Designing a minibinder against a DUF1579 domain-containing protein

The target is a DUF1579 domain-containing protein from Cytophagales.

Target sequence: MINLTGTWEGEYSINEGTEAAPEIHYFTFRMELYDDNGQLGGKAYDLALSDEPSVISGFVEGNNISFIKKYQRLVFEDNGVCFGDDSKEHPDIHYHGEYNLKDNCYQGTWEMLEEEERVGNQEAYDEHYFSGNWLMCKVEYKYQRPGV

Starting binder sequence: RYTFEVDSDLTREEIIEEIIELFGGEDAVIRQVESSSGNSVELALRVNDNFLIVDIKFRKDGSARVRIYF

In silico complex, binder last:
């Protein structure tokens, strides 16, 4: 089993359209992971969405990877435009996937359950489910471009 | 993949214990990871020779959504 400690780069997708008329948007990210015998920790950097890194916690077992990504404040994307709300906590985002030996990357799906208090009924919550795809590959440096 | 709901007066710890018992008890648990928010738990389980990932999302009302990956 490969130790996942290091730098990973990848992308995740969001469908901003409908199933019948999809509008898929892709966002790149970088992760700095620490792997302690399959227990994962670290940070993810999604500069197109937030200046603050998100916190990673999860595990790897065999070819399976599972982690939770937590932004410190509510961030979201709507039709390619990113928004933030510093007064609200971001829901946990669950990433699940498997190692793809052909591409030497992890890939899978992400899910997010968002609860929003219903206007006019403070003890009831509306639920919003979001999901998409993701992949990431470990950054390997056999050659480094000279600095500019 | 299977998804089910837990409607319960149980605490979050009790919900986790009930789910673990559904899948073979503490001896089946390989890993248990909580999110930094405390609103999610992920379990890696070995049930016989099968590997399962169980993803628990706690709601503000005390219920939970459980998703199982095979």
């Amino acid at each position: 089993m490969i130790n996942l400690t290091g730098t990973w780069e990848g992308e995740y997708s969001i469908n901003e359209g409908t199933e019948a008329a999809p509008e898929i948007h892709y966002f790149t990210f970088r992760m700095e992971l620490y792997d302690d015998n399959g227990q994962l920790g670290g940070k993810a950097y999604d500069l197109a969405l937030s200046d603050e890194p998100s916190v990673i916690s999860g595990f790897v077992e065999g070819n399976n990877i599972s982690f939770i990504k937590k932004y410190q404040r509510l961030v979201f994307e709507d039709n390619g435009v990113c928004f933030g709300d510093d007064s609200k906590e971001h829901p946990d985002i669950h990433y699940h996937g498997e190692y793809n030996l052909k591409d030497n990357c992890y890939q899978g799906t992400w899910e997010m359950l968002e609860e929003e208090e219903r206007v006019g009924n403070q003890e009831a919550y509306d639920e919003h489910y979001f999901s998409g795809n993701w992949l990431m590959c470990k950054v390997e440096y056999k050659y480094q471009r000279p600095g500019v | 993949r299977y998804t089910f709901e837990v409607d319960s007066d149980l605490t979050r710890e009790e919900i986790i214990e009930e789910i673990i018992e559904l899948f073979g008890g503490e001896d089946a648990v390989i890993r248990q990871v909580e999110s930094s928010s405390g609103n999610s738990v992920e379990l890696a389980l070995r049930v016989n020779d099968n590997f399962l990932i169980v993803d628990i999302k706690f709601r503000k009302d005390g219920s939970a959504r459980v998703r199982i990956y095979f």

All structures and binding outcomes here come from computer predictions of the interface, and none has been measured.

What happens when the binder takes the swap S40M? Predicted affinity falls sharply. The binder's Ser40, on strand 3, rests against the target's Ile68 and hydrogen-bonds to its Asp92 and His94. With methionine, no reliable binding arrangement emerges. The longer side chain has no hydroxyl, so it probably both crowds this spot and forfeits the hydrogen bonds.

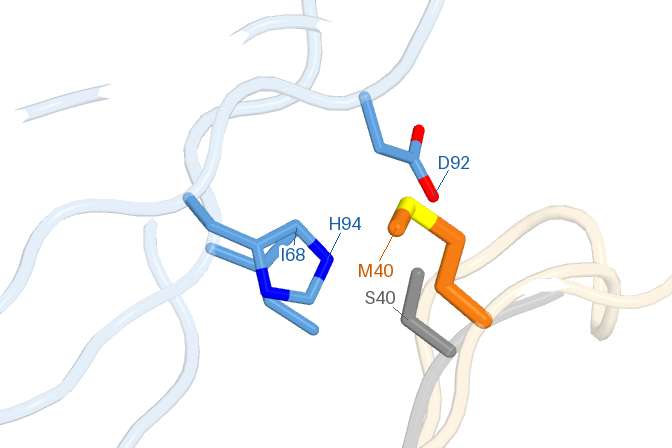
S40M near the target's Ile68, Asp92 and His94, with the old side chain gray, the new one orange and target residues blue. In every panel, a dashed line is a polar contact in that particular model; the discussion ignores those that don't recur across predictions.

How do F51Y, K60E and R67K fare together? Predicted binding is reduced. On the binder's strand 4, Tyr51 gains a hydrogen bond to the target's Glu61 but loses phenylalanine's contact with Asn64. Lys67 keeps arginine's salt bridge to the target's Glu111. The binder's loop residue Lys60 lies against the target's Glu115 and Tyr125, whereas Glu60 makes no lasting contact. Repulsion from Glu115 is plausible, though no swap is tested alone.

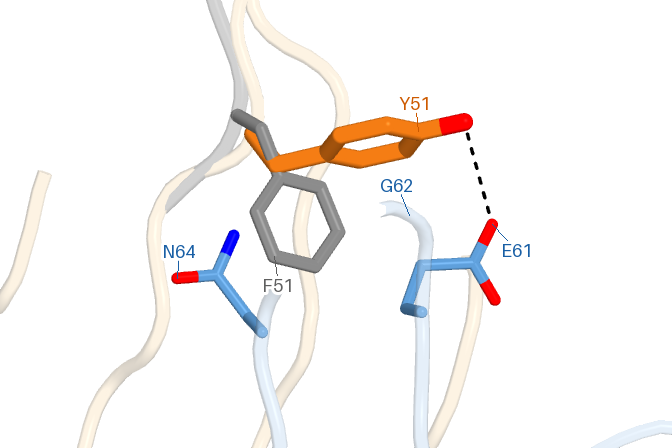
F51Y beside the target's Glu61, Gly62 and Asn64.

What about combining I30F, V33I and R46K? The set is predicted to destabilize the complex severely. The binder's Ile30 and Arg46 only graze the target's Glu61, while Val33, on strand 2, sits against its Ser57, Gly58 and Phe59. The variant cannot be placed with confidence. Extra bulk at 30 or 33 may be responsible, but the effects cannot be separated.

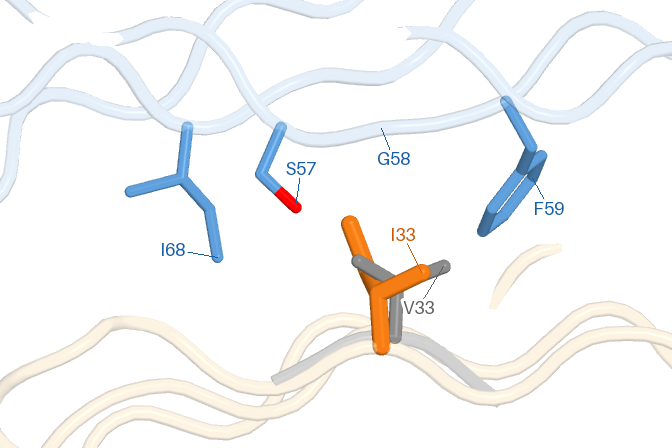
V33I with the target's Ser57, Gly58, Phe59 and Ile68.

What does V33A do alone? Predicted affinity rises, and this becomes the running best. Alanine keeps valine's contacts with the target's Gly58 and Phe59 and gives up Ser57. Nearby, the binder's Gln32 and Glu34 gain backbone hydrogen bonds to the target's Gln39 and Ser57, respectively, and Ile30 settles against Glu61. The smaller side chain seems to let strand 2 approach more closely.

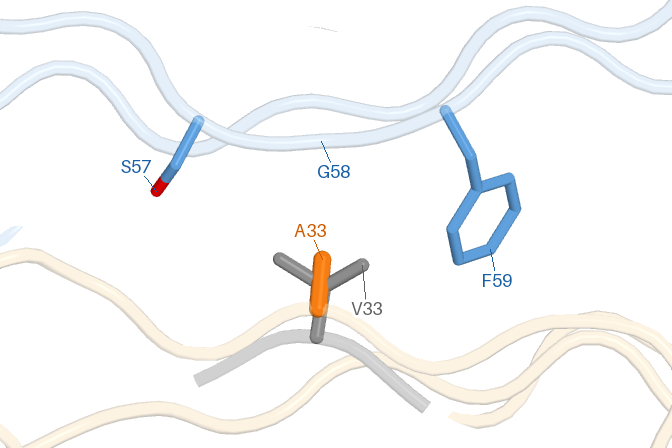
V33A with the target's Ser57, Gly58 and Phe59.

Does D7N make a difference? Predicted binding is essentially unchanged, so the running best stands. Neither aspartate nor asparagine at this binder loop position keeps any contact with the target, which probably explains why removing the charge matters so little.

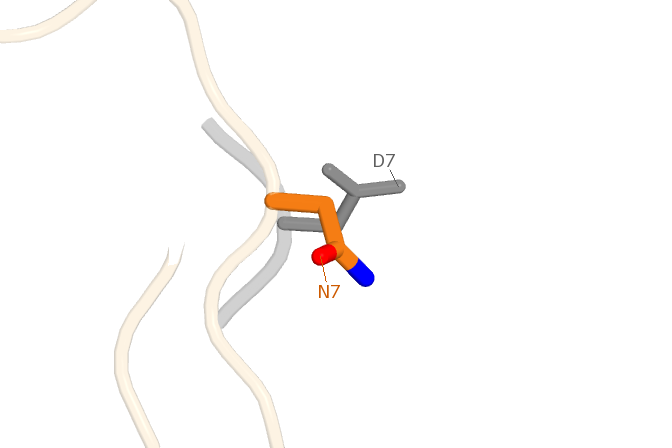
D7N, with no target residue near enough to draw.

How does the binder's loop respond to S36P? The swap is predicted to be harmful and is dropped. Serine touches the target's Val55, and proline touches both Val55 and Lys70, while the binder's Lys57 loses contact with the target's His94. Proline restricts the backbone and may strain a loop whose Ser35 and Ser37 hydrogen-bond to the target's Asp92.

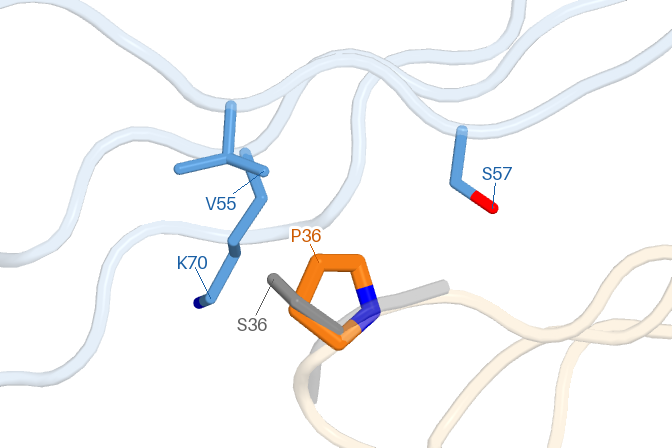
S36P near the target's Val55, Ser57 and Lys70.

What follows from A33F? Predicted affinity drops steeply. The binder's Ala33 fits against the target's Gly58 and Phe59, but phenylalanine yields no dependable model of the complex. Since alanine also outperforms valine, the likely reading is that there is very little room here.

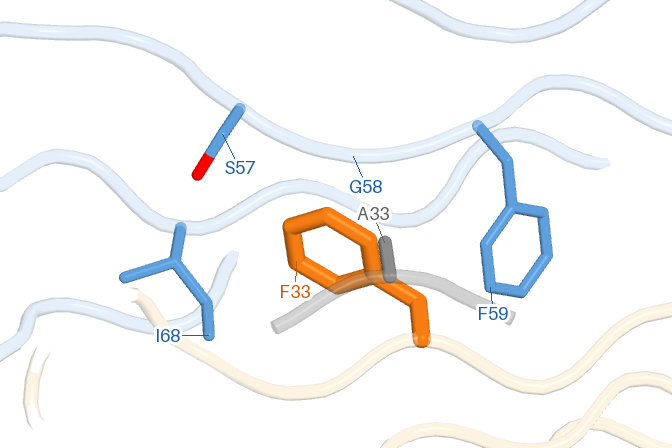
A33F with the target's Ser57, Gly58, Phe59 and Ile68.

What do E42L, L43Q and I53N do as a set? They are predicted to stabilize the complex, and all three enter the running best. On the binder's strand 3, Leu42 loses glutamate's hydrogen bond to the target's Ser66 but keeps the contacts with Phe59, Ser66, Phe67 and Ile68. Position 43 only brushes Phe59 before and after. Asn53 trades isoleucine's contact with Ser66 for glancing ones, and the binder's Glu34, Ser36 and Ser40 also lose interactions. Leucine should suit the largely nonpolar patch better than a charge does, although this round cannot assign credit.

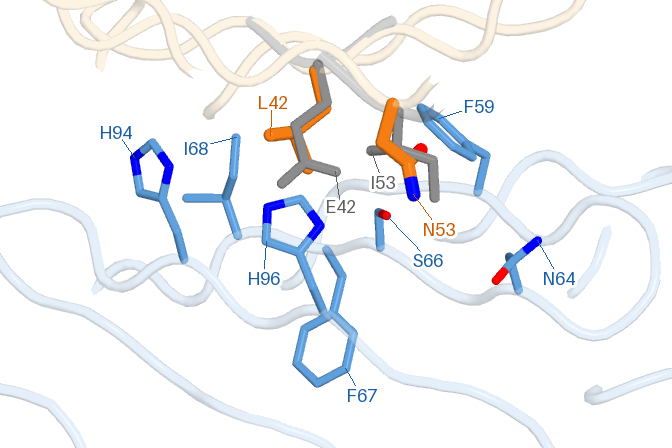
E42L and I53N facing the target's Phe59, Asn64, Ser66, Phe67, Ile68, His94 and His96.

What is the effect of L42K? Predicted binding is greatly reduced. Lysine leaves the patch that leucine covers and meets the target's Asp92, and the binder shifts. Despite some new contacts, its Ser37 loses the target's Lys70 and Asp92, and its Ser40 loses Ile68. A positive charge appears to fit poorly against the nonpolar patch and may be drawn toward the aspartate.

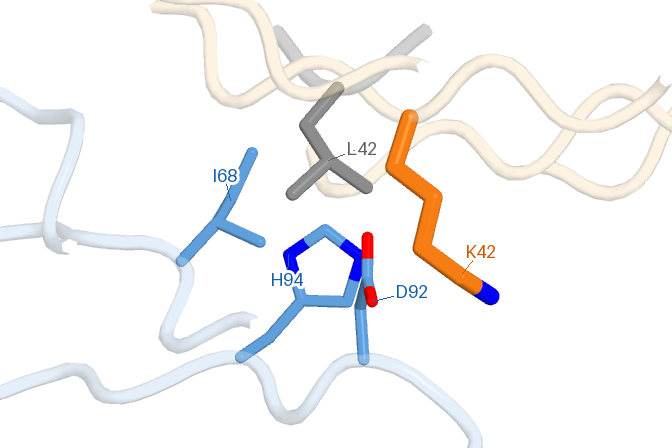
L42K with the target's Ile68, Asp92 and His94, the old binder laid onto the new pose.

How does R31Y compare with the running best? The swap is predicted to be harmless, but offers no gain and is not kept. The binder's Arg31 lies over the target's Gly38 and Phe59, hydrogen-bonds to the backbone of Asn37 and Val60, and forms a salt bridge with Glu61. Tyrosine keeps the Asn37 bond and spreads across Asn37, Gly38, Gln39, Phe59 and Glu61. Its broader contact may offset the lost salt bridge and Val60 bond.

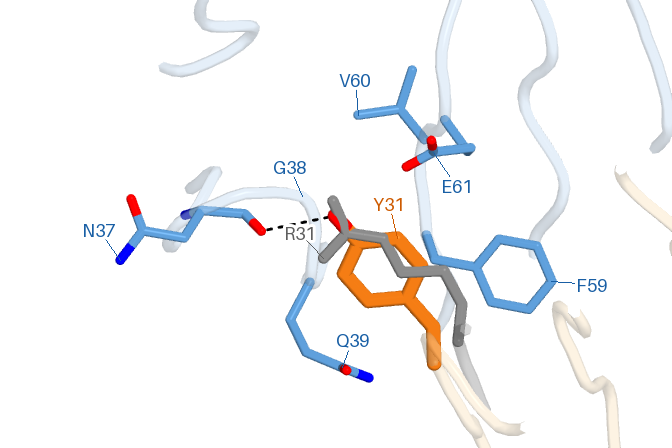
R31Y among the target's Asn37, Gly38, Gln39, Phe59, Val60 and Glu61.

Where do E34Q, S35V and R59N lead? Together they are predicted to be very harmful. The binder's Glu34 only skims the target's Ser57, but Ser35 touches Ile68 and hydrogen-bonds to Asp92, and Arg59 lies against Glu115 and forms a salt bridge with Glu127. The variant has no trustworthy placement. Valine lacks the hydroxyl and asparagine lacks the charge, so either loss could contribute.

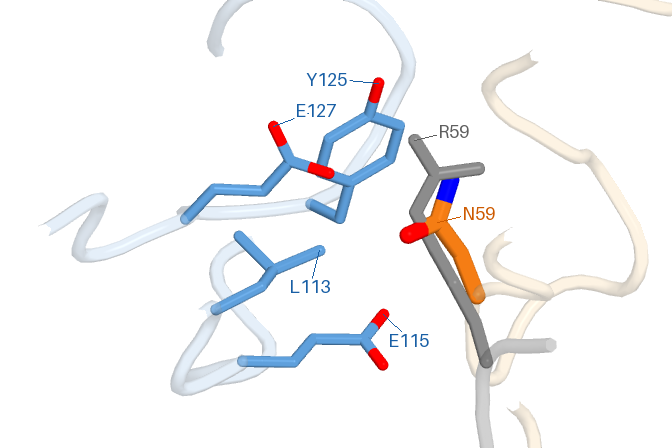
R59N near the target's Leu113, Glu115, Tyr125 and Glu127.

What happens with N53I, which restores the starting residue? Predicted binding is improved, giving a new running best. Asparagine hardly reaches the target's Phe59, Ser66 and His96, whereas isoleucine nestles against Phe59 and Asn64, probably covering the aromatic ring better. The binder's Ser36 and Lys57 also pick up the target's Val55 and Leu113, respectively. This suggests that the earlier triple swap gained through E42L, L43Q or both, in spite of I53N.

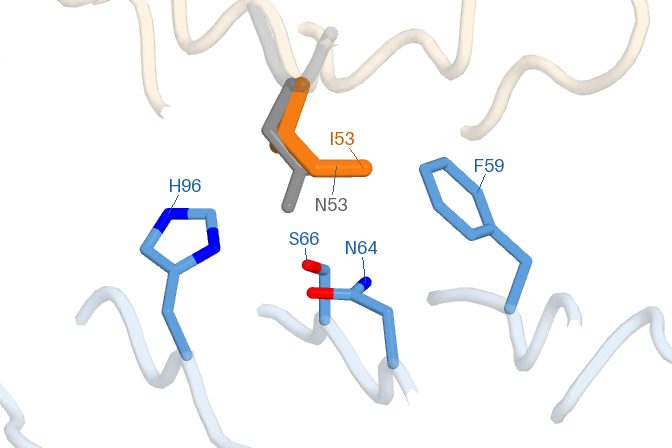
N53I with the target's Phe59, Asn64, Ser66 and His96.

Does R1K alter the picture? Predicted affinity holds about level, and the swap is set aside. The binder's Arg1 has only a marginal contact with the target's Glu111, and lysine has no steady one. The binder's Tyr69 gains a hydrogen bond to Glu111 while its Lys57 loses the target's Leu113, changes that may balance out.

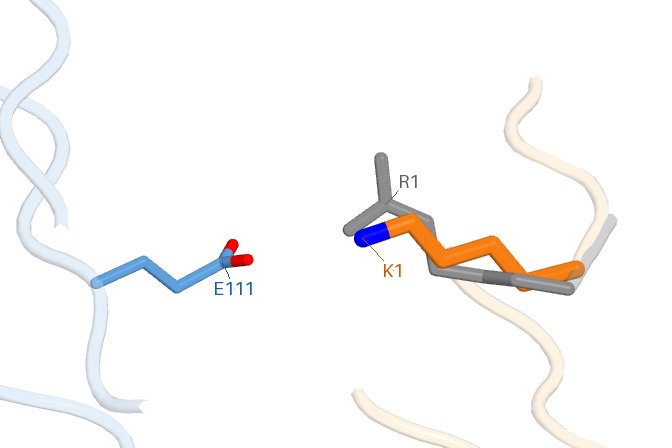
R1K near the target's Glu111.

What comes of I30L? Predicted binding stays about the same, so Ile30 remains. Both side chains rest against the target's Glu61 from the binder's strand 2, and branching seems to matter little. The binder's Lys60 loses contact with the target's Tyr125 at no evident cost.

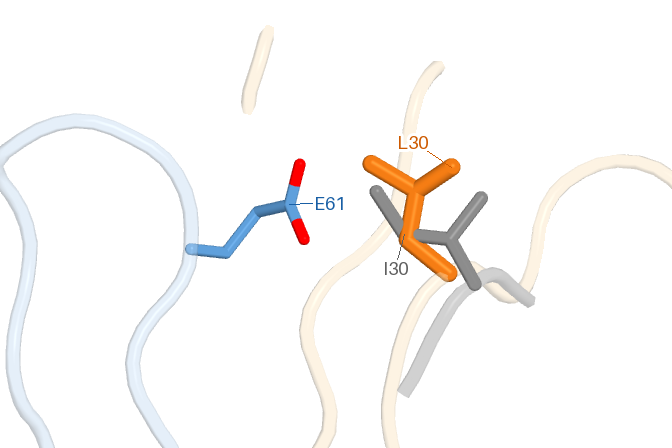
I30L beside the target's Glu61.

How do R31W, N39T and R65K perform together? They are predicted to destabilize the complex strongly. The swaps replace the binder's Arg31, with its backbone-directed hydrogen bonds and salt bridge to the target's Glu61; Asn39, which grazes Glu89 and Asp92; and Arg65, which pairs with Glu111. No convincing complex is modelled. Tyrosine is tolerated at 31, so losing the charge there is unlikely to be the whole explanation. Tryptophan's bulk is a candidate, but the other swaps may share the blame.

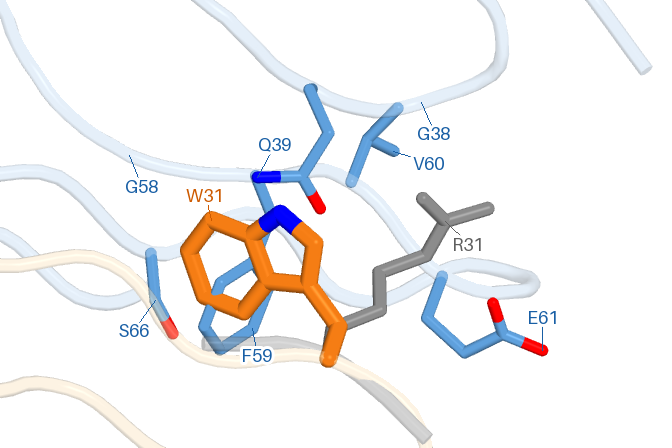
R31W near the target's Gly38, Gln39, Phe59, Val60 and Glu61, the variant laid onto the earlier design's pose.

And what does I30M do? It is predicted to be neutral and is not adopted. Methionine touches the target's Glu61 just as the binder's isoleucine does, suggesting that this position accepts various nonaromatic, nonpolar side chains.

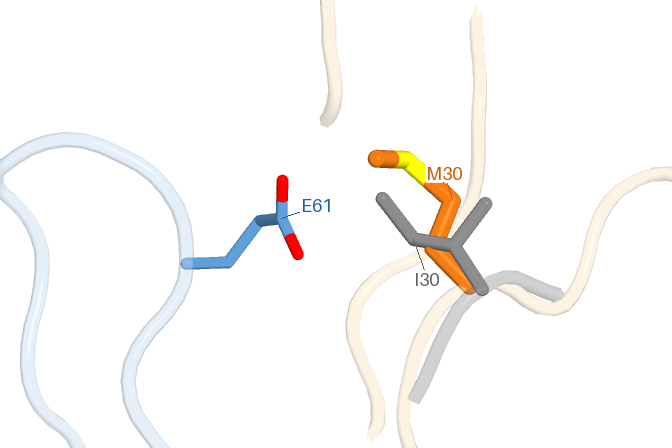
I30M beside the target's Glu61.

The best design overall is the one produced by N53I. It differs from the start by V33A, E42L and L43Q, its interface is modelled with confidence, and its predicted binding is greatly improved.

Final binder sequence: RYTFEVDSDLTREEIIEEIIELFGGEDAVIRQAESSSGNSVLQALRVNDNFLIVDIKFRKDGSARVRIYF

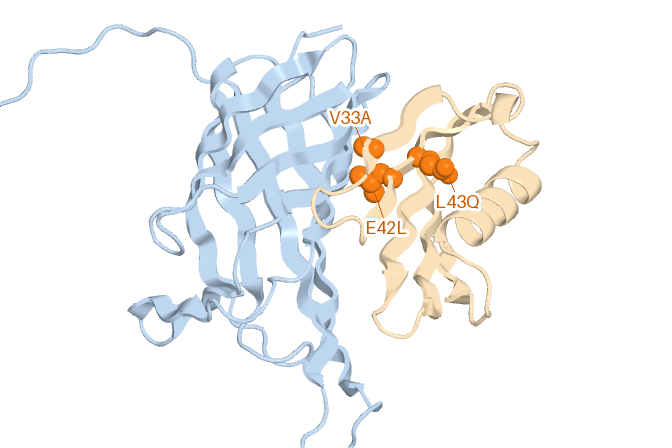
The whole final complex, with the target pale blue, the binder pale orange and side chains that differ from the start as orange spheres.

The predictions favor a close, nonpolar fit over the target's Gly58, Phe59 and Ile68. That means a small alanine at binder position 33, leucine at 42 and isoleucine at 53. Beside this patch, arginine or tyrosine serves at 31, and isoleucine, leucine or methionine at 30.

They also favor keeping small hydrogen-bonding side chains near the target's Asp92 and His94, above all the binder's Ser40, with Ser35 and Ser37 alongside. In the best model, the binder's Asp55 hydrogen-bonds to the target's His94 and His96, and its Arg59, Lys60, Arg65 and Arg67 meet the acidic Glu111, Glu115 and Glu127, though none of these binder residues is tested alone. The predictions argue against bulk at 33 or 40, proline at 36, lysine at 42 and asparagine at 53.